Antibody Fv variants against an Fe-S hydro-lyase domain protein

The target is the Fe-S hydro-lyase tartrate dehydratase beta-type catalytic domain-containing protein.

Target sequence: MSKVHHLTSPFSEEVIRSLHAGDTVYFDGPLFGIRDLTQIHIFDHNNPPPVSLEGMPCIHTAPSLRKVGDKWEKICVGTTTSTRMDRFTPGLIGQYGVRAIIGKGGLYQGSLDAMKKYGAVYLAIVGGAAALETEQIEEVEAVYFEELHPEALYRFRVKNFGPLTVAMDSHGVHLYDQVTENVKKKLPEIYAKLGVL

Starting Fv, with VH and VL each numbered sequentially: VH: EVQLVESGGGLVQPGGSLRLSCAASGFTKNSPGMNWVRQAPGKGLEWVGQIKDEFFDYTTHYAESVKGRFTISRDDSKNSLYLQMNSLKTEDTAVYYCARYDNTPPPRLYWGQGTTVTVSS VL: DIVMTQTPLSLSVTPGQPASISCKSSQSLEEEYGFTLLNWVLQKPGQSPQRLIYYASNRASGVPDRFSGSGSGTDFTLKISRVEAEDVGVYYCMQSRDTETFGQGTKLEIK

All structures are computed, and the effect of each change is inferred from a prediction of the interface rather than measured.

1. The variant VH S31I + F55Y ranks far lower than the starting Fv, which remains the template. In CDR-H1, S31 only grazes target Q95, whereas F55 in CDR-H2 lies against target P90, G91, G94, Q95 and Y118. The variant has no reliable pose. An added hydroxyl may fit poorly against this helix, or the branched isoleucine may crowd its neighbours, but the two effects cannot be separated.

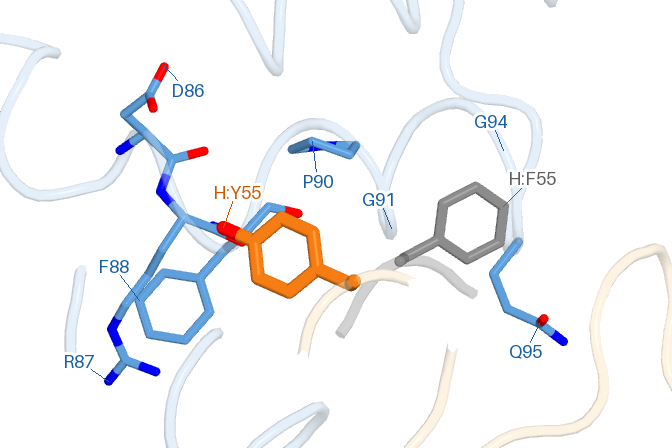
VH F55Y overlaid on the template's pose near target P90, G91, G94 and Q95, with the old side chain gray, the new one orange and target residues blue. Each close-up shows one of several predicted models, with close polar atoms joined by dashes; a bond that most other predictions lack is treated as absent in the text.

2. VH F56K is computed to be strongly unfavorable. The phenylalanine, in CDR-H2, rests against target F43, and with lysine in its place the Fv cannot be positioned with confidence. Trading an aromatic contact for a flexible, charged side chain appears costly in this template, although there are no new contacts to show why.

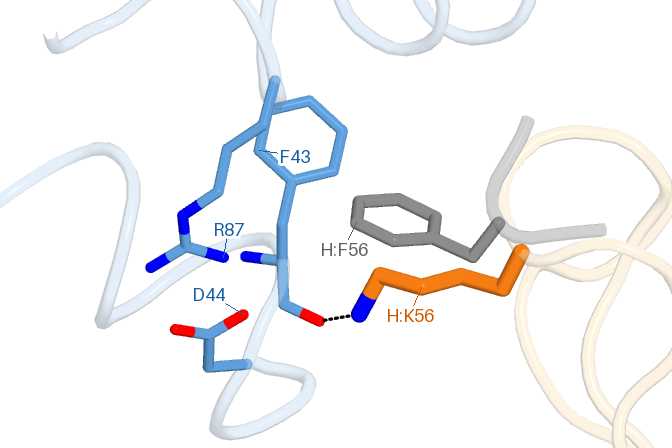
VH F56K with target F43, D44 and R87.

3. With VL E100R, the Fv is predicted to bind more tightly, and this variant becomes the template. The CDR-L3 glutamate has no consistent target contact, and the arginine only brushes target N46. Elsewhere, VH P107 gains packing against target P49, while VL Y55 loses its hydrogen bond to target H45. These small shifts do not clearly explain the benefit of reversing the charge.

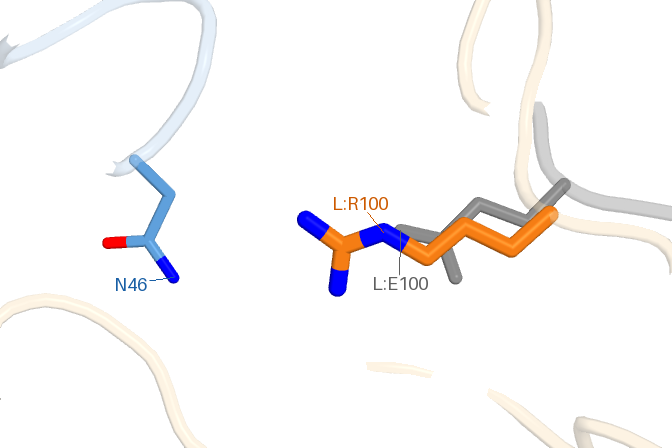
VL E100R with target N46.

4. VH P107Y + VL Y55R ranks far below the template. Before the change, P107 in CDR-H3 sits against target P48 and P49, while Y55 in CDR-L2 hydrogen-bonds to target H41 and packs against H41 and H45. No dependable pose emerges afterward. Removing proline may loosen the loop, and arginine may be a poor substitute for a ring beside histidines, so either change could be responsible.

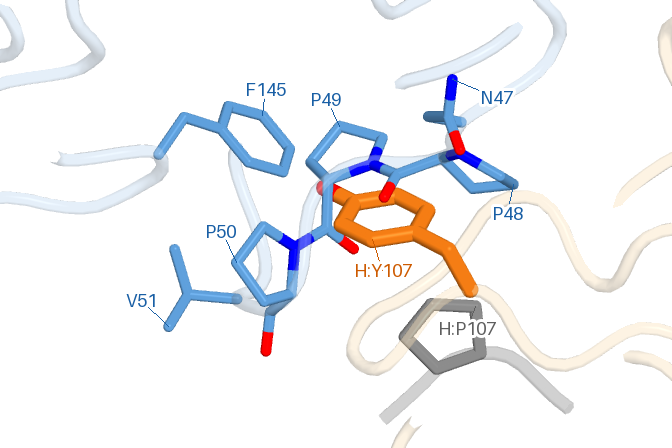
VH P107Y overlaid on the template's pose near target P48, P49 and P50.

5. Much weaker binding is predicted for VH Y101G + VL Y55L. In the template, Y101 in CDR-H3 packs against target N46 and P48, and VL Y55 engages target H41 and H45. The variant's placement is too uncertain to assign contacts. Glycine removes a packing side chain, and leucine cannot supply tyrosine's hydrogen bond, but the cost of each is unresolved.

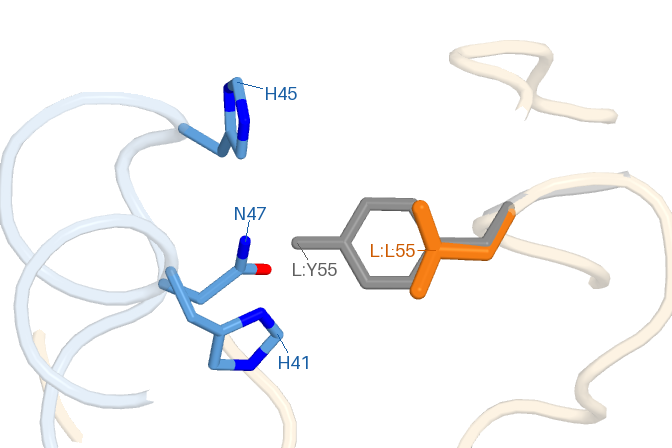
VL Y55L overlaid on the template's pose near target H41, H45 and N47.

6. VH F56N ranks about level with the template and is not carried forward. The phenylalanine's contact with target F43 disappears, and asparagine finds no stable partner on the target. This suggests that the aromatic contact is dispensable here, and that its loss alone is unlikely to explain variant 2.

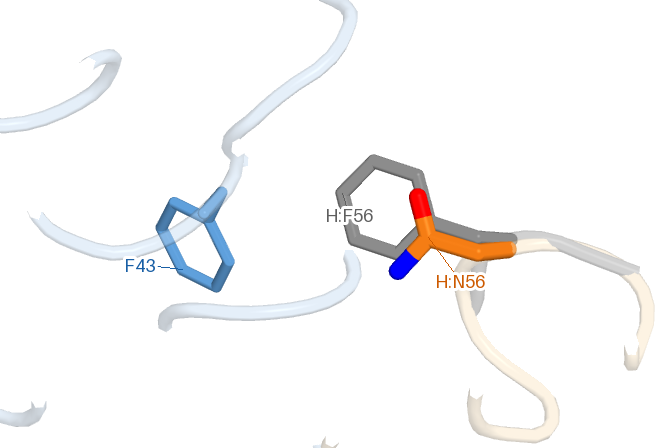
VH F56N with target F43.

7. The change VH F56H is computed to be roughly neutral, so the template keeps F56. Histidine lies against target F43 as phenylalanine does. Together with the asparagine result, this indicates that the position accepts polar, largely uncharged side chains whether or not they preserve the contact.

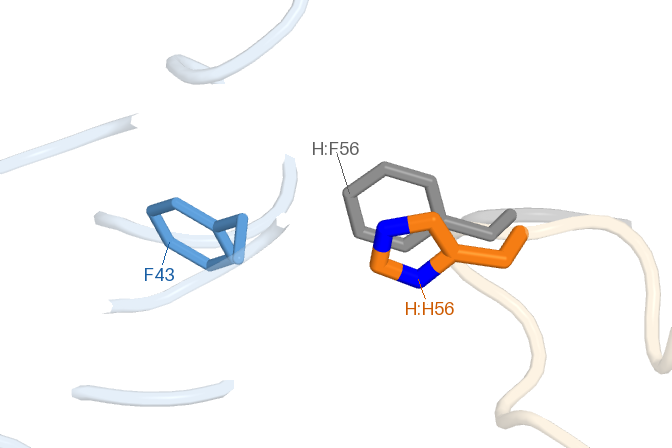
VH F56H with target F43.

8. VH Y101L ranks higher and joins VL E100R in the template. Leucine packs against the same target residues as tyrosine, N46 and P48, so neither the ring nor the hydroxyl seems necessary. A smaller aliphatic side chain may fit this target loop more comfortably, though the unchanged partners leave the reason open.

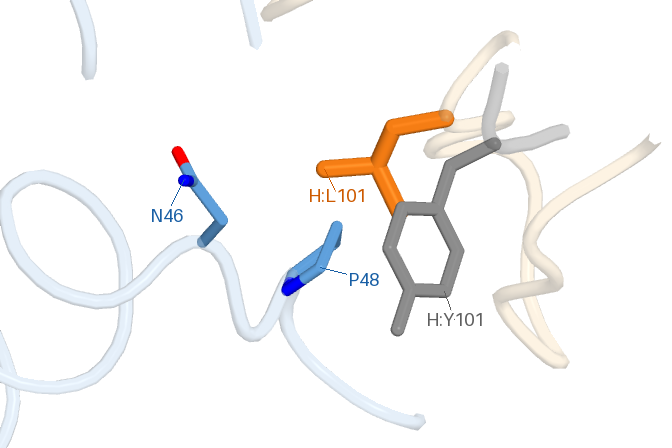
VH Y101L with target N46 and P48.

9. The VH D53K variant is predicted to bind far more weakly. Either side chain at this CDR-H2 position makes only marginal contact with target Q95, but the surroundings shift. VH K29 loses its hydrogen bond to the target Q95 backbone, VH E54 loses one to target Y118, and VH F55 loses contact with target G94. New packing of VH F56 on target Q95 and VL E31 on target H45 does not compensate. The aspartate may therefore act indirectly, by holding neighbouring residues in place.

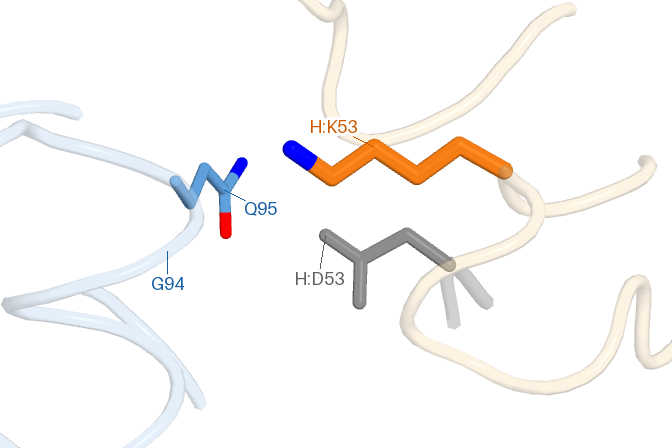
VH D53K with target G94 and Q95.

10. VH F55Q + VL Y54T is computed to be highly unfavorable. It removes both the VH ring that covers the target helix from P90 to Q95 and the VL framework tyrosine that hydrogen-bonds to target E147. No trustworthy pose is obtained. Glutamine offers less nonpolar surface and threonine is probably too short to reach E147, so both may contribute.

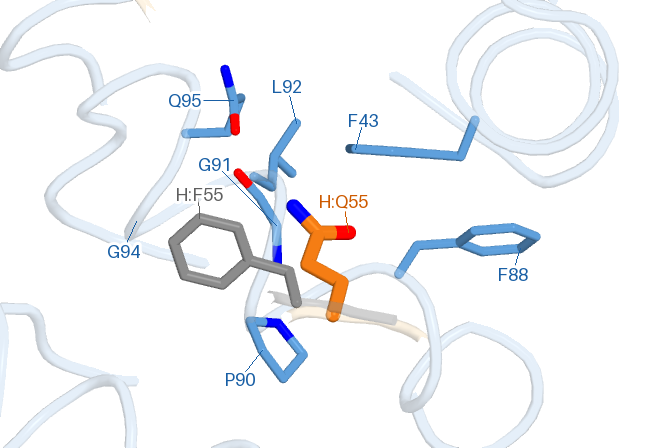
VH F55Q overlaid on the template's pose near target P90, G91, G94 and Q95.

11. The pair VH F55N + VL F35L ranks lower than the template. Asparagine retains packing against target P90, G91, G94 and Q95, and forms hydrogen bonds to the P90 backbone and Y118. In CDR-L1, F35 spans target L37, I40, H45 and L148, whereas leucine reaches only L37. Elsewhere, VH K52 gains a hydrogen bond to the target F43 backbone, and VH D53 and F56 gain packing on target Q95 and G91, respectively, while VH E54 loses its bond to target Y118. Reduced hydrophobic coverage at VL 35 is a plausible cause, but no variant isolates it.

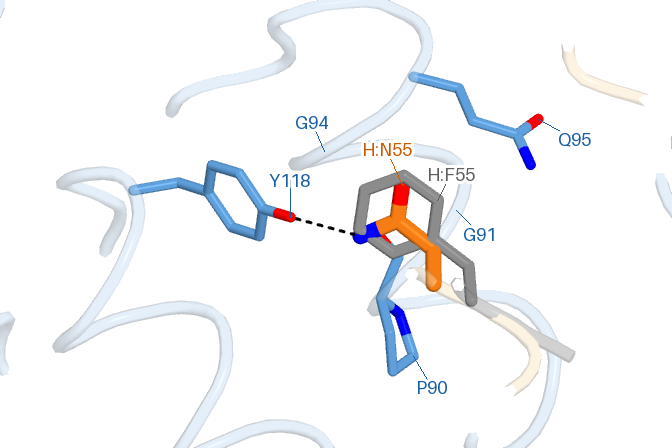
VH F55N with target P90, G91, G94, Q95 and Y118.

12. Predicted binding is essentially unchanged by VH N30P, and the template stays as it is. This CDR-H1 residue hydrogen-bonds to target Q95 through its backbone, and proline preserves that bond. The side chain probably matters little to a contact made by the main chain.

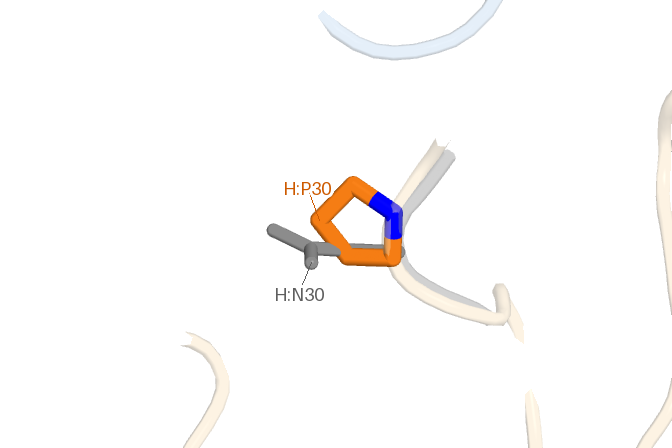
VH N30P, with no target residue close enough to be drawn.

13. VH L101N ranks far lower. Leucine packs against target N46 and P48, while asparagine keeps the P48 contact and exchanges the N46 packing for a hydrogen bond to that residue's backbone. Because the two side chains are similar in size, polarity is the likely problem: the new bond may not repay the cost of stripping water from an amide.

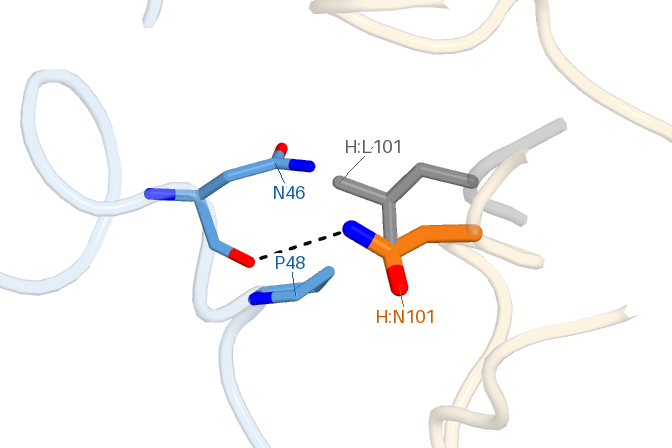
VH L101N with target N46 and P48.

14. VH K52R + F56K is computed to be favorable and becomes the template. In CDR-H2, K52 makes only glancing contact with target F43, whereas arginine hydrogen-bonds to the F43 backbone and both bonds to and packs against target N46. VH P32 also gains packing and a backbone hydrogen bond with N46. VH K56 maintains the contact with target F43 and adds a salt bridge to D44, despite lying near the positively charged R87. Since F56K alone is strongly unfavorable in variant 2, arginine may anchor the loop so that the lysine can pair usefully. However, K52R is not tested alone, and the two templates also differ at VH 101 and VL 100, so neither change can take sole credit.

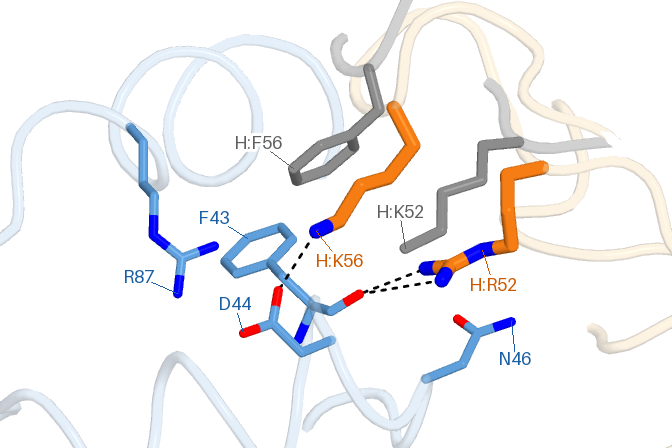
VH K52R + F56K with target F43, D44, N46 and R87.

15. VH G33N leaves the ranking about the same and is not retained. The CDR-H1 glycine scarcely reaches target N46, while asparagine packs against it. At the same time, VH P32 loses its hydrogen bond and packing with N46, and VH R52 loses its packing there. The new side chain appears to displace existing contacts with no net gain.

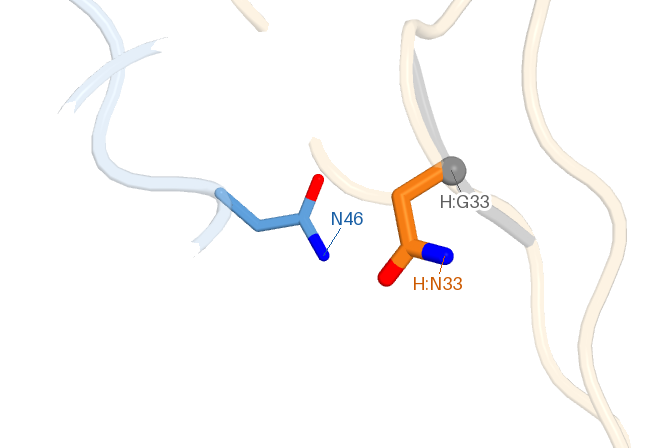
VH G33N with target N46.

The best design overall is variant 14, which carries VH K52R + F56K + Y101L and VL E100R. It ranks far higher than the starting Fv, and its interface is predicted with confidence.

Final Fv: VH: EVQLVESGGGLVQPGGSLRLSCAASGFTKNSPGMNWVRQAPGKGLEWVGQIRDEFKDYTTHYAESVKGRFTISRDDSKNSLYLQMNSLKTEDTAVYYCARLDNTPPPRLYWGQGTTVTVSS VL: DIVMTQTPLSLSVTPGQPASISCKSSQSLEEEYGFTLLNWVLQKPGQSPQRLIYYASNRASGVPDRFSGSGSGTDFTLKISRVEAEDVGVYYCMQSRDTRTFGQGTKLEIK

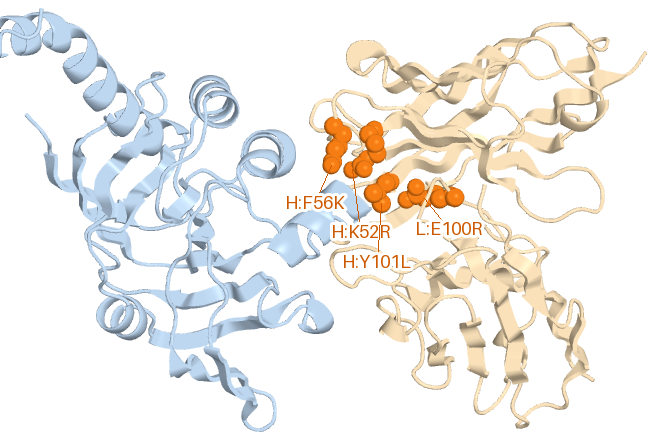
The whole final complex, with the target pale blue, the Fv pale orange and side chains that differ from the start shown as orange spheres.

The predictions favor a binder that combines nonpolar packing with hydrogen bonds along the target loop from N46 to V51. Leucine is the best of the residues tried at VH 101, while VH N103, P105 and P107 cover the proline-rich stretch. VH P32 and R52 bond to target N46, and VL R51 to target N47. Arginine at VH 52 is favored together with lysine at VH 56, which pairs with target D44, and arginine is preferred to glutamate at VL 100.

On the target helices, the favored design keeps aromatic side chains: VH F55 over target P90 to Q95, VL F35 on the patch around target L37 and I40, VL Y55 at target H41 and H45, and VL Y54 at target E147. Their individual importance is less certain, because each is replaced only alongside another change. Salt bridges from VH K29 to target E54 and from VH E54 to target K117 add complementary charge.

The predictions tolerate proline at VH 30 and asparagine at VH 33 without rewarding either. They disfavor asparagine at VH 101, charge reversal at VH 53, lysine at VH 56 as a lone change to the starting Fv, and each tested pair of changes that replaces one of those four aromatic residues.